Scientist: The binder covers a helical patch and neighbouring strands on its target, a helix-turn-helix domain-containing protein.

The target sequence is MEPEIIHIPELAKLLGRSESSIRSARQAGAYWLPPYFKQGSRICWRLSTVRRFLQECEEGRHTPARPGRKRQPLPTLARAS

The starting minibinder, 75 residues long, is SREERAIRSLDRLFNEMAEAEASPAEIERRIEEFLERSGILTLRIARDISIFISEQESPALEAFAREVIRRARAQ

Structure prediction before any mutation:
Amino acid sequence: MEPEIIHIPELAKLLGRSESSIRSARQAGAYWLPPYFKQGSRICWRLSTVRRFLQECEEGRHTPARPGRKRQPLPTLARAS
Amino acid sequence: SREERAIRSLDRLFNEMAEAEASPAEIERRIEEFLERSGILTLRIARDISIFISEQESPALEAFAREVIRRARAQ
Repeated sequence: MEPEIIHIPELAKLLGRSESSIRSARQAGAYWLPPYFKQGSRICWRLSTVRRFLQECEEGRHTPARPGRKRQPLPTLARAS
Repeated sequence: SREERAIRSLDRLFNEMAEAEASPAEIERRIEEFLERSGILTLRIARDISIFISEQESPALEAFAREVIRRARAQ
């Protein structure tokens, strides 16, 4: 039976990142870090939440924010094709 | 490298303390012991310690985190 709750070491392996980077990402609110919760001071993830988050990443979600003006107004006005 | 091995050892210590729900006093004691035994304190190591301490959300550890950063800067 796989665990329902995982912690930093398990998440690091699942994401292919270092444990140090997971801690930094949590403090910084990085876009690529799945939503966590705490039990006391311990940082926890539901494994199902992590898996769903990764599916959403495959679908093009959870990407860095884009400046509001970089690509917007011109595609509808400037895209003549 | 010596720093990379120290960071891996430090990560293990963080995970052990988190799993054990170590008190602020125990966290400070074990990190001090790690620093004494490893003999290395870089800005990266101090930063990782500071981040772990912030995860504890404990006012009792705030002064310790600042002192670790100060020591690393004085190296």

What does that surface offer?

Colleague: Plenty of positive charge. The target's helices present Arg23 and Arg26 among Glu19, Ser20, Ser24 and Gln27, while its strands carry Lys38, Arg42 and Ile43. The binder meets them mainly with helices 1 and 3. All structures and outcomes here are computed predictions, not measurements, and real binding may differ.

Scientist: The starting design is our reference, and the first trial is Glu55Tyr. Binder Glu55, on helix 3, rests against target Ile43 and makes a backbone hydrogen bond with Lys38. Is the swap a downgrade?

Colleague: Yes, a large predicted downgrade. The variant has no reliable placement on the target. A rigid aromatic ring may fit poorly where a flexible acid lies beside basic residues.

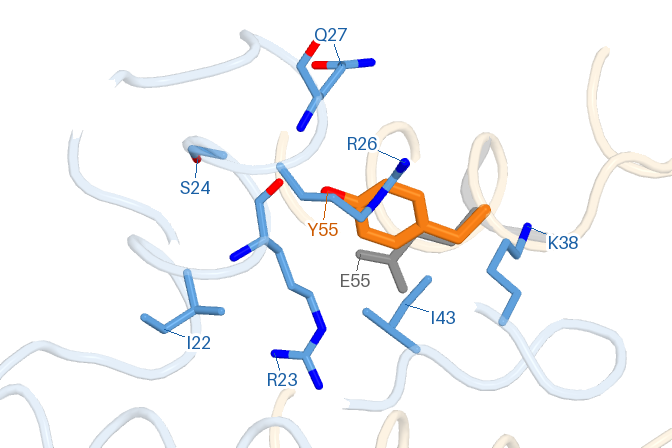
Glu55Tyr is laid onto the reference pose, with the old side chain gray, the new one orange, and target residues including Arg23, Lys38 and Ile43 blue. The close-ups each come from a single predicted structure, whose polar contacts are dashed; the discussion ignores those that don't recur across predictions.

Scientist: Binder Arg44, also on helix 3, only grazes target Ser20. Should Arg44Tyr go into affinity maturation?

Colleague: No, it seems to undermine predicted binding severely. No convincing complex emerges, which so faint a contact does not explain.

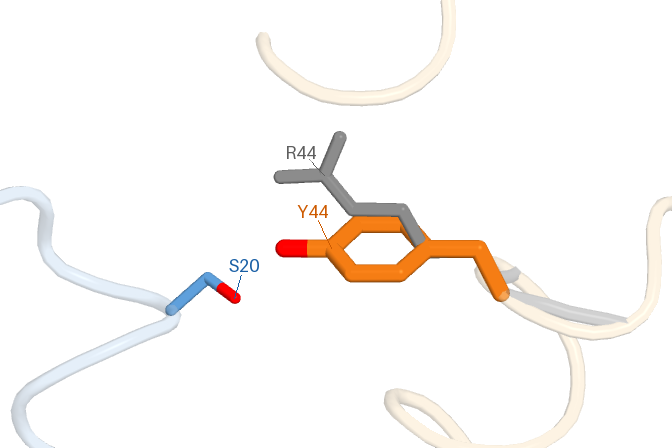
Arg44Tyr is overlaid on the reference pose beside target Ser20.

Scientist: On helix 1, binder Asn15 sits against target Pro9 and hydrogen-bonds to target Glu19 and Arg23. How would Asn15Trp change engagement?

Colleague: It greatly weakens modelled engagement, leaving the binder's position uncertain. A small amide can both donate and accept hydrogen bonds, and bulky tryptophan probably cannot serve both partners.

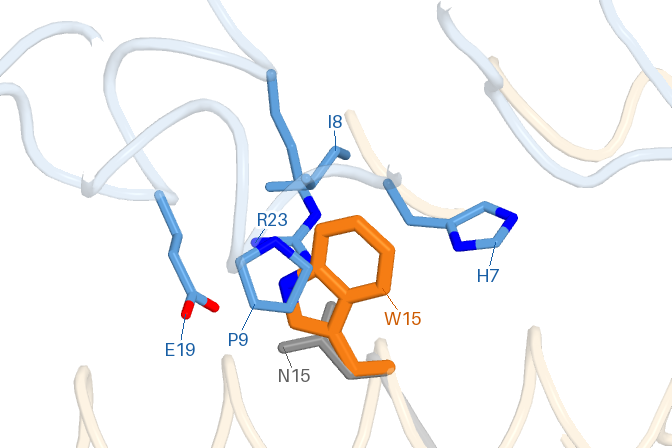
Asn15Trp is superimposed on the reference pose near target Pro9, Glu19 and Arg23.

Scientist: Binder Glu57, in a loop, forms a salt bridge with target Lys38. Characterise the effect of Glu57Trp.

Colleague: Unfavourable: predicted binding suffers badly. The docking becomes unreliable, plausibly because tryptophan offers the lysine no negative charge.

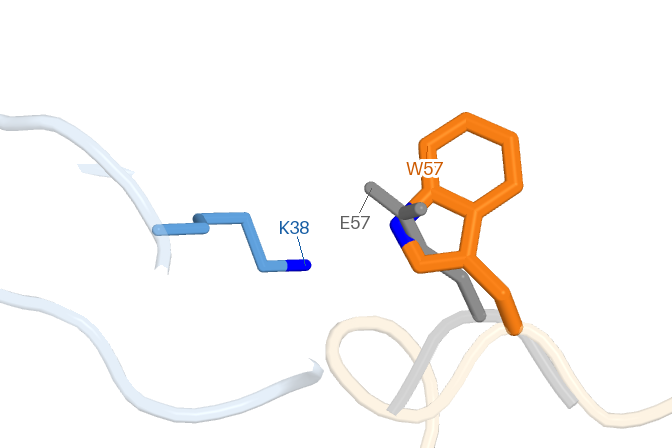
Glu57Trp is laid onto the reference pose next to target Lys38.

Scientist: Binder Asp11, on helix 1, lies against target Glu19, putting two negative charges close together. Should we consider Asp11Asn a downgrade?

Colleague: No, essentially a lateral move in the predictions, so the reference stays. Asn11 still touches target Glu19 and adds a hydrogen bond to Ser20, while binder Ser54 gains one to target Gln27. Relief from repulsion may be offset by weaker attraction to this basic surface.

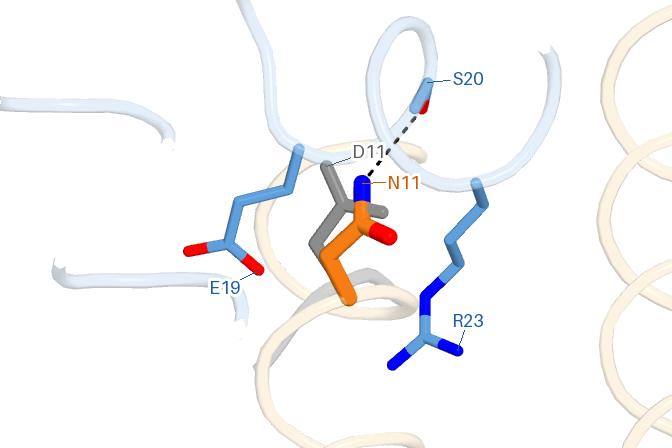
Asp11Asn is shown with target Glu19, Ser20 and Arg23.

Scientist: Next is Ile27Met+Ser54Asp. Binder Ile27, on helix 2, has no lasting target contact, and Ser54, on helix 3, brushes target Arg26 and Gln27. Should the pair go forward?

Colleague: Yes, it seems to boost predicted binding and becomes the reference. Met27 makes no consistent contact, Asp54 skims target Gln27, and binder Ile51 now leans on that glutamine. An acid near target Arg26 could help, but this trial cannot separate the two swaps.

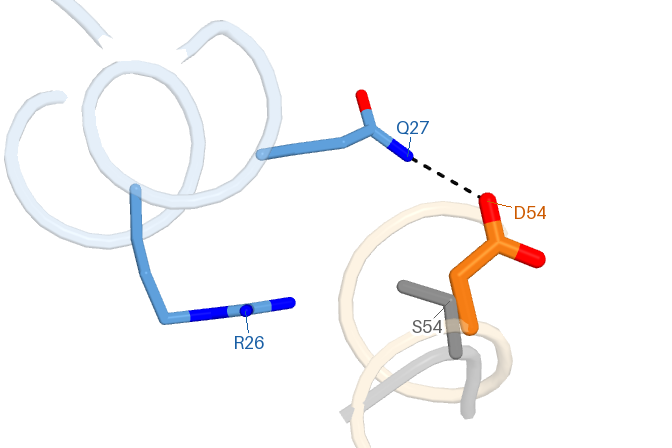
Ser54Asp appears beside target Arg26 and Gln27.

Scientist: Binder Asp48, on helix 3, just reaches target Ser20. What would Asp48Asn do to engagement?

Colleague: It strengthens computed engagement and joins the reference. Asn48 still hardly meets that serine, and binder Arg44 loses a hydrogen bond it makes to it in the previous reference. The contacts do not explain the gain.

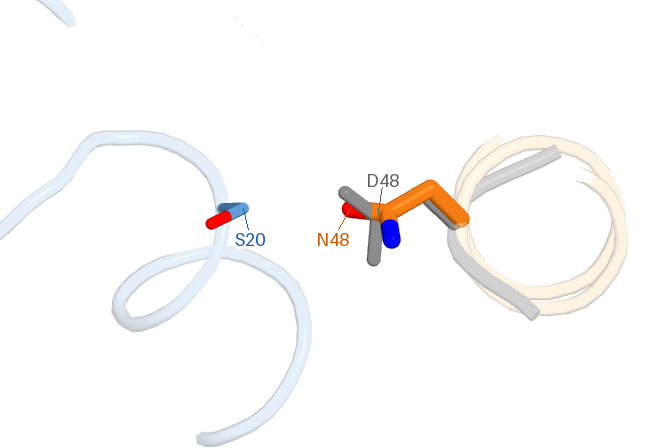
Asp48Asn is shown near target Ser20.

Scientist: Binder Arg66, on helix 4, makes no persistent contact with the target. How would you characterise Arg66Glu?

Colleague: Neutral: predicted binding is about the same, and the swap is left behind. Glu66 also lacks a regular partner, which probably explains why reversing the charge matters little.

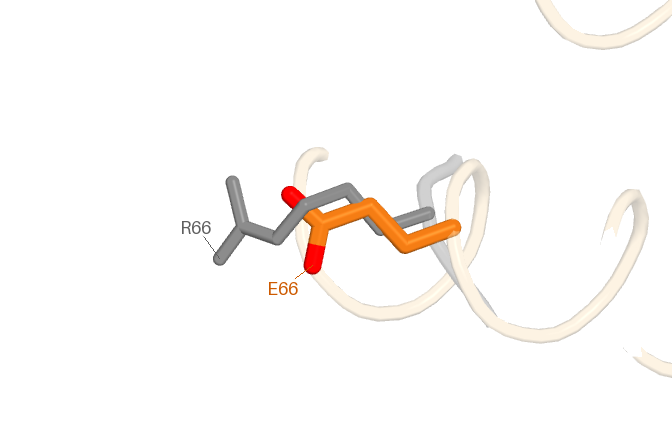
Arg66Glu is shown with no target residue close enough to draw.

Scientist: Binder Gln56, at the end of helix 3, hydrogen-bonds to Ser41 in a target loop. Is Gln56Leu a step down?

Colleague: No, a predicted upgrade, and it enters the reference. Leu56 only brushes target Lys38 and Ser41, but binder Asp54 now settles against target Gln27. The hydrogen bond appears dispensable, and leucine, which favours helices, may help seat this segment.

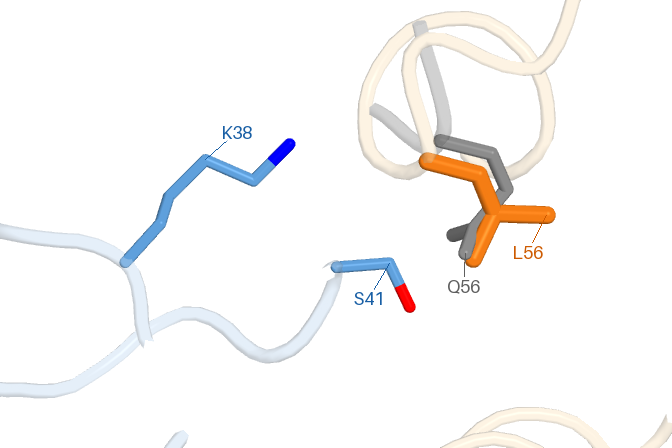
Gln56Leu appears with target Lys38 and Ser41.

Scientist: Binder Asn15 still touches target Pro9 and bonds to target Glu19 and Arg23. Does Asn15His belong in affinity maturation?

Colleague: No, it is expected to undermine binding sharply, with no dependable bound arrangement. Histidine is polar and smaller than tryptophan, yet both fare poorly, suggesting that the site needs the amide's particular size and geometry.

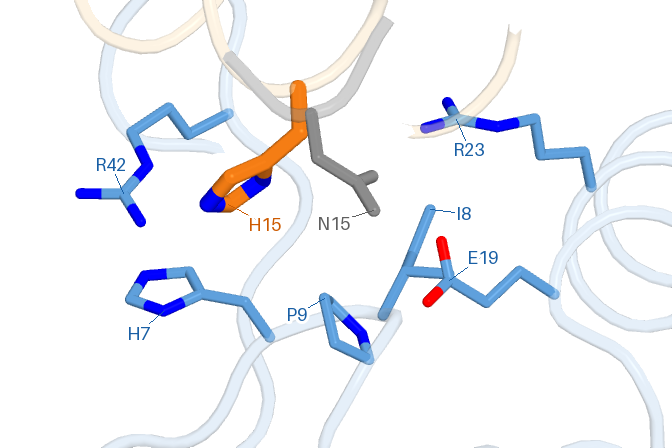
Asn15His is shown among target residues including Pro9, Glu19 and Arg23.

Scientist: In this reference, binder Asp11 still lies against target Glu19, but also touches Ser20, hydrogen-bonds to its backbone and forms a salt bridge with target Arg23. How would Asp11Asn change engagement now?

Colleague: It weakens predicted engagement drastically, and the binder has no clear placement. The same swap is neutral in the starting design, but here it removes a charge paired with target Arg23. That likely explains the difference: a swap's effect depends on the design around it.

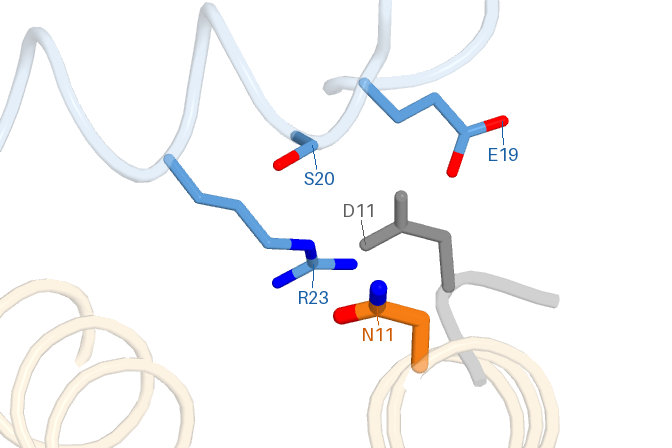
Asp11Asn is drawn beside target Glu19, Ser20 and Arg23.

Scientist: Binder Ile51, on helix 3, nestles against target Arg23, Ser24 and Gln27. Characterise Ile51Thr.

Colleague: Strongly unfavourable: modelled binding suffers, and no trustworthy complex results. Threonine is smaller and more polar, so it probably covers this stretch of target helix less well. Even arginine and glutamine have carbon stems that suit a hydrophobic neighbour.

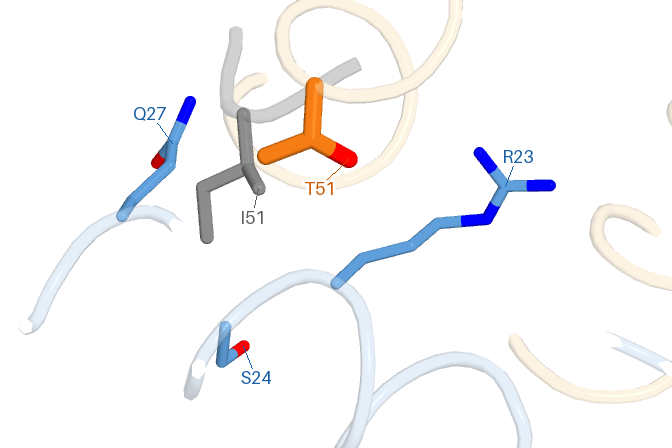
Ile51Thr is shown with target Arg23, Ser24 and Gln27.

Scientist: Consider Phe14Trp+Ile51Leu. Binder Phe14, on helix 1, rests on target Arg23, which Ile51 also touches along with target Ser24 and Gln27. Is this variant a downgrade?

Colleague: Yes, a steep one by prediction, with the docking unresolved. A larger ring and different branching may disturb the fit around target Arg23, though neither swap can be blamed alone.

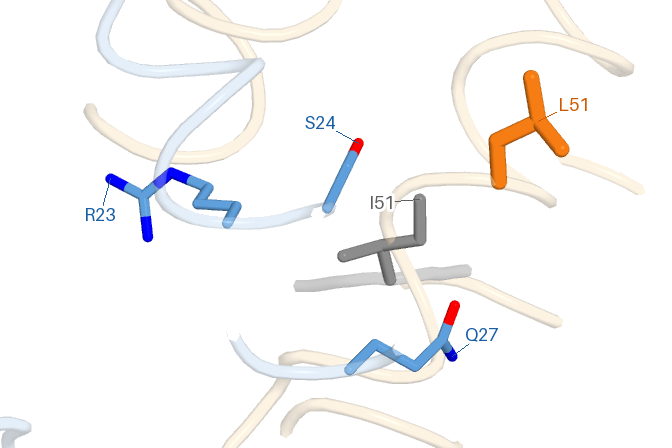
Ile51Leu is overlaid on the reference pose by target Arg23, Ser24 and Gln27.

Scientist: Asn48Asp+Asp54Ser restores two starting residues. Binder Asn48 grazes target Ser20, while Asp54 now has a salt bridge to target Arg26 and lies against Gln27. Should this pair advance?

Colleague: No, it seems to undermine computed binding heavily, leaving no credible placement. Losing the salt bridge is a plausible cause, but Asn48 is favoured on its own in an earlier trial, so both reversals may contribute.

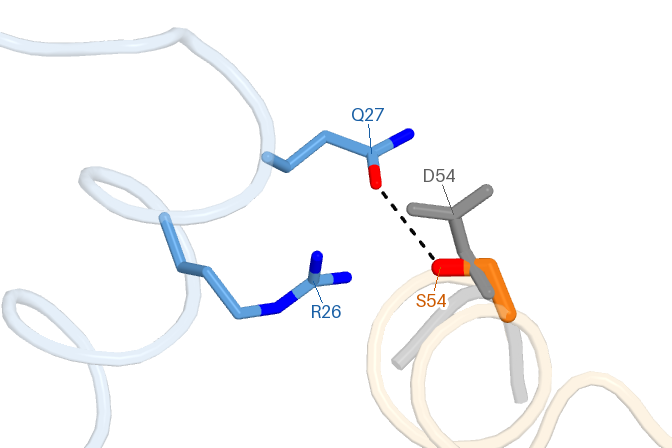
Asp54Ser appears next to target Arg26 and Gln27.

Scientist: Binder Asp11 engages target Glu19, Ser20 and Arg23, and binder Phe52, on helix 3, scarcely meets that arginine. How would Asp11Ala+Phe52Met alter engagement?

Colleague: It is predicted to weaken it greatly, and the new contacts cannot be assigned. Alanine can make neither the salt bridge nor a side-chain hydrogen bond, which fits the second Asp11Asn result, although Met52 may share responsibility.

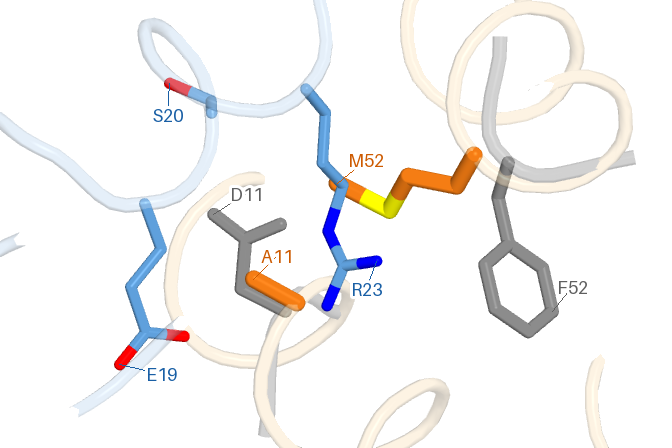
Asp11Ala+Phe52Met is laid onto the reference pose near target Glu19, Ser20 and Arg23.

Scientist: Binder Glu55 now forms a salt bridge with target Arg23 and touches Arg26, besides its contacts with target Ile43 and Lys38. What is the effect of Glu55Tyr in this setting?

Colleague: Very unfavourable: expected binding suffers, again without a settled complex. Tyrosine fares badly in both backgrounds, suggesting that this basic site prefers a slender acid.

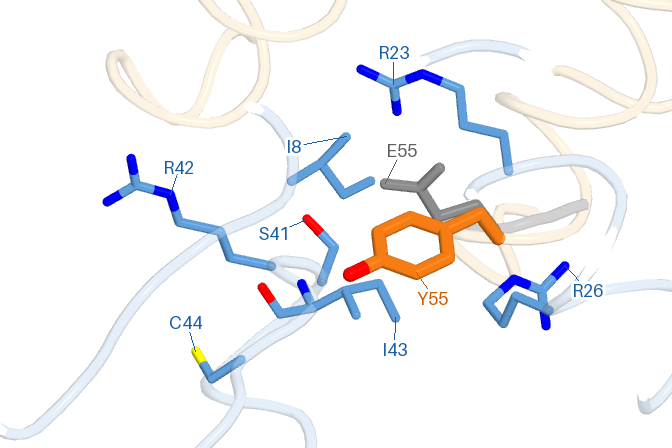
Glu55Tyr is superimposed on the reference pose among target residues including Arg23, Arg26 and Ile43.

Scientist: Binder Ala25, on helix 2, has no stable target contact, and Glu57 keeps its salt bridge to target Lys38. Would Ala25Glu+Glu57Asp count as a downgrade?

Colleague: Yes, a large predicted one, with the binder's position in doubt. Aspartate keeps the charge but is one carbon shorter, so it may not reach the lysine. An effect of Glu25 cannot be excluded.

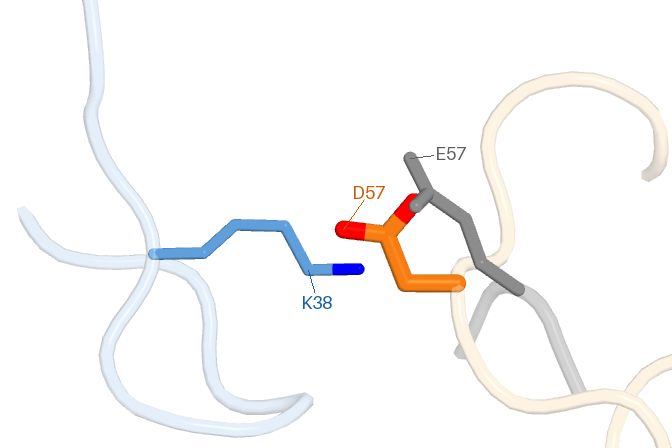
Glu57Asp is overlaid on the reference pose beside target Lys38.

Scientist: Take Asp11Leu+Leu56Glu. Binder Asp11 has its network with target Glu19, Ser20 and Arg23, while Leu56 lightly touches target Lys38 and Ser41. Should these swaps go into affinity maturation?

Colleague: No, they seem to undermine modelled binding severely, and no reliable arrangement appears. Leu11 cannot supply the aspartate's polar bonds, and Glu56 replaces a favoured leucine with a charge. Either could account for the drop.

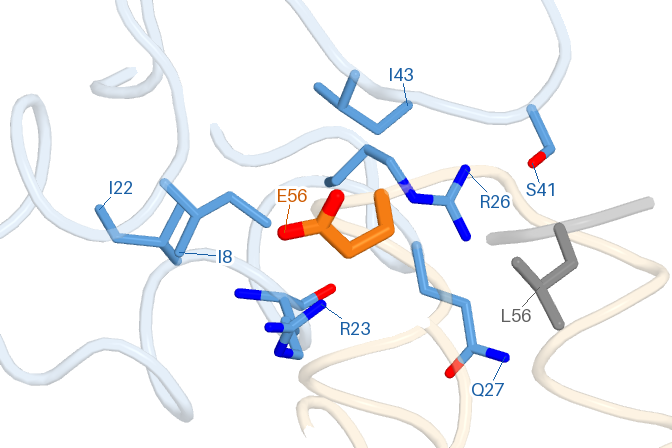
Leu56Glu is laid onto the reference pose with target residues including Arg23, Arg26, Ser41 and Ile43.

Scientist: Which design comes out best overall?

Colleague: The one carrying Ile27Met+Asp48Asn+Ser54Asp+Gln56Leu. It is predicted to bind far better than the start, with a confidently modelled interface.

Its sequence is SREERAIRSLDRLFNEMAEAEASPAEMERRIEEFLERSGILTLRIARNISIFIDELESPALEAFAREVIRRARAQ

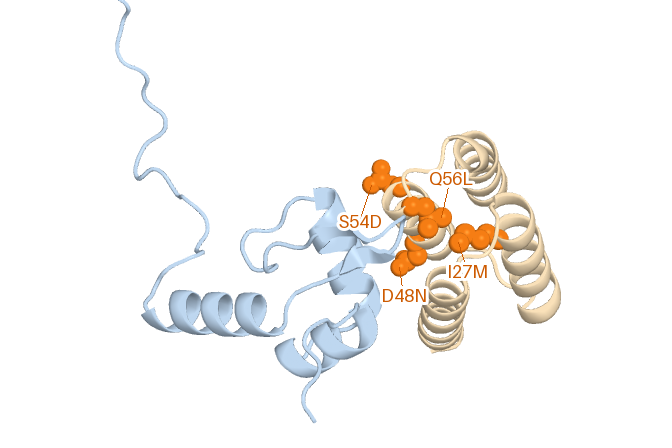
The whole final complex shows the target in pale blue and the binder in pale orange, with side chains that differ from the start as orange spheres.

Scientist: What does this target want from a binder?

Colleague: The predictions favour acids placed to meet its basic residues: binder Asp11 and Glu55 for target Arg23, Asp54 for target Arg26, and Glu57 for target Lys38. Binder Phe14 and Ile51 supply hydrophobic packing around target Arg23, and the small amide of binder Asn15 links that arginine to target Glu19. The binder's own Glu19 rests on target Arg42, though no trial tests it.

Negative charge is not favoured everywhere. Binder position 48 does better with asparagine than aspartate, and an acid at 66 adds nothing evident. At 56, leucine is preferred to a hydrogen-bonding glutamine. The predictions argue against aromatic replacements at binder positions 15, 44, 55 and 57, against a smaller polar residue at 51, and against neutralising Asp11 once it pairs with target Arg23.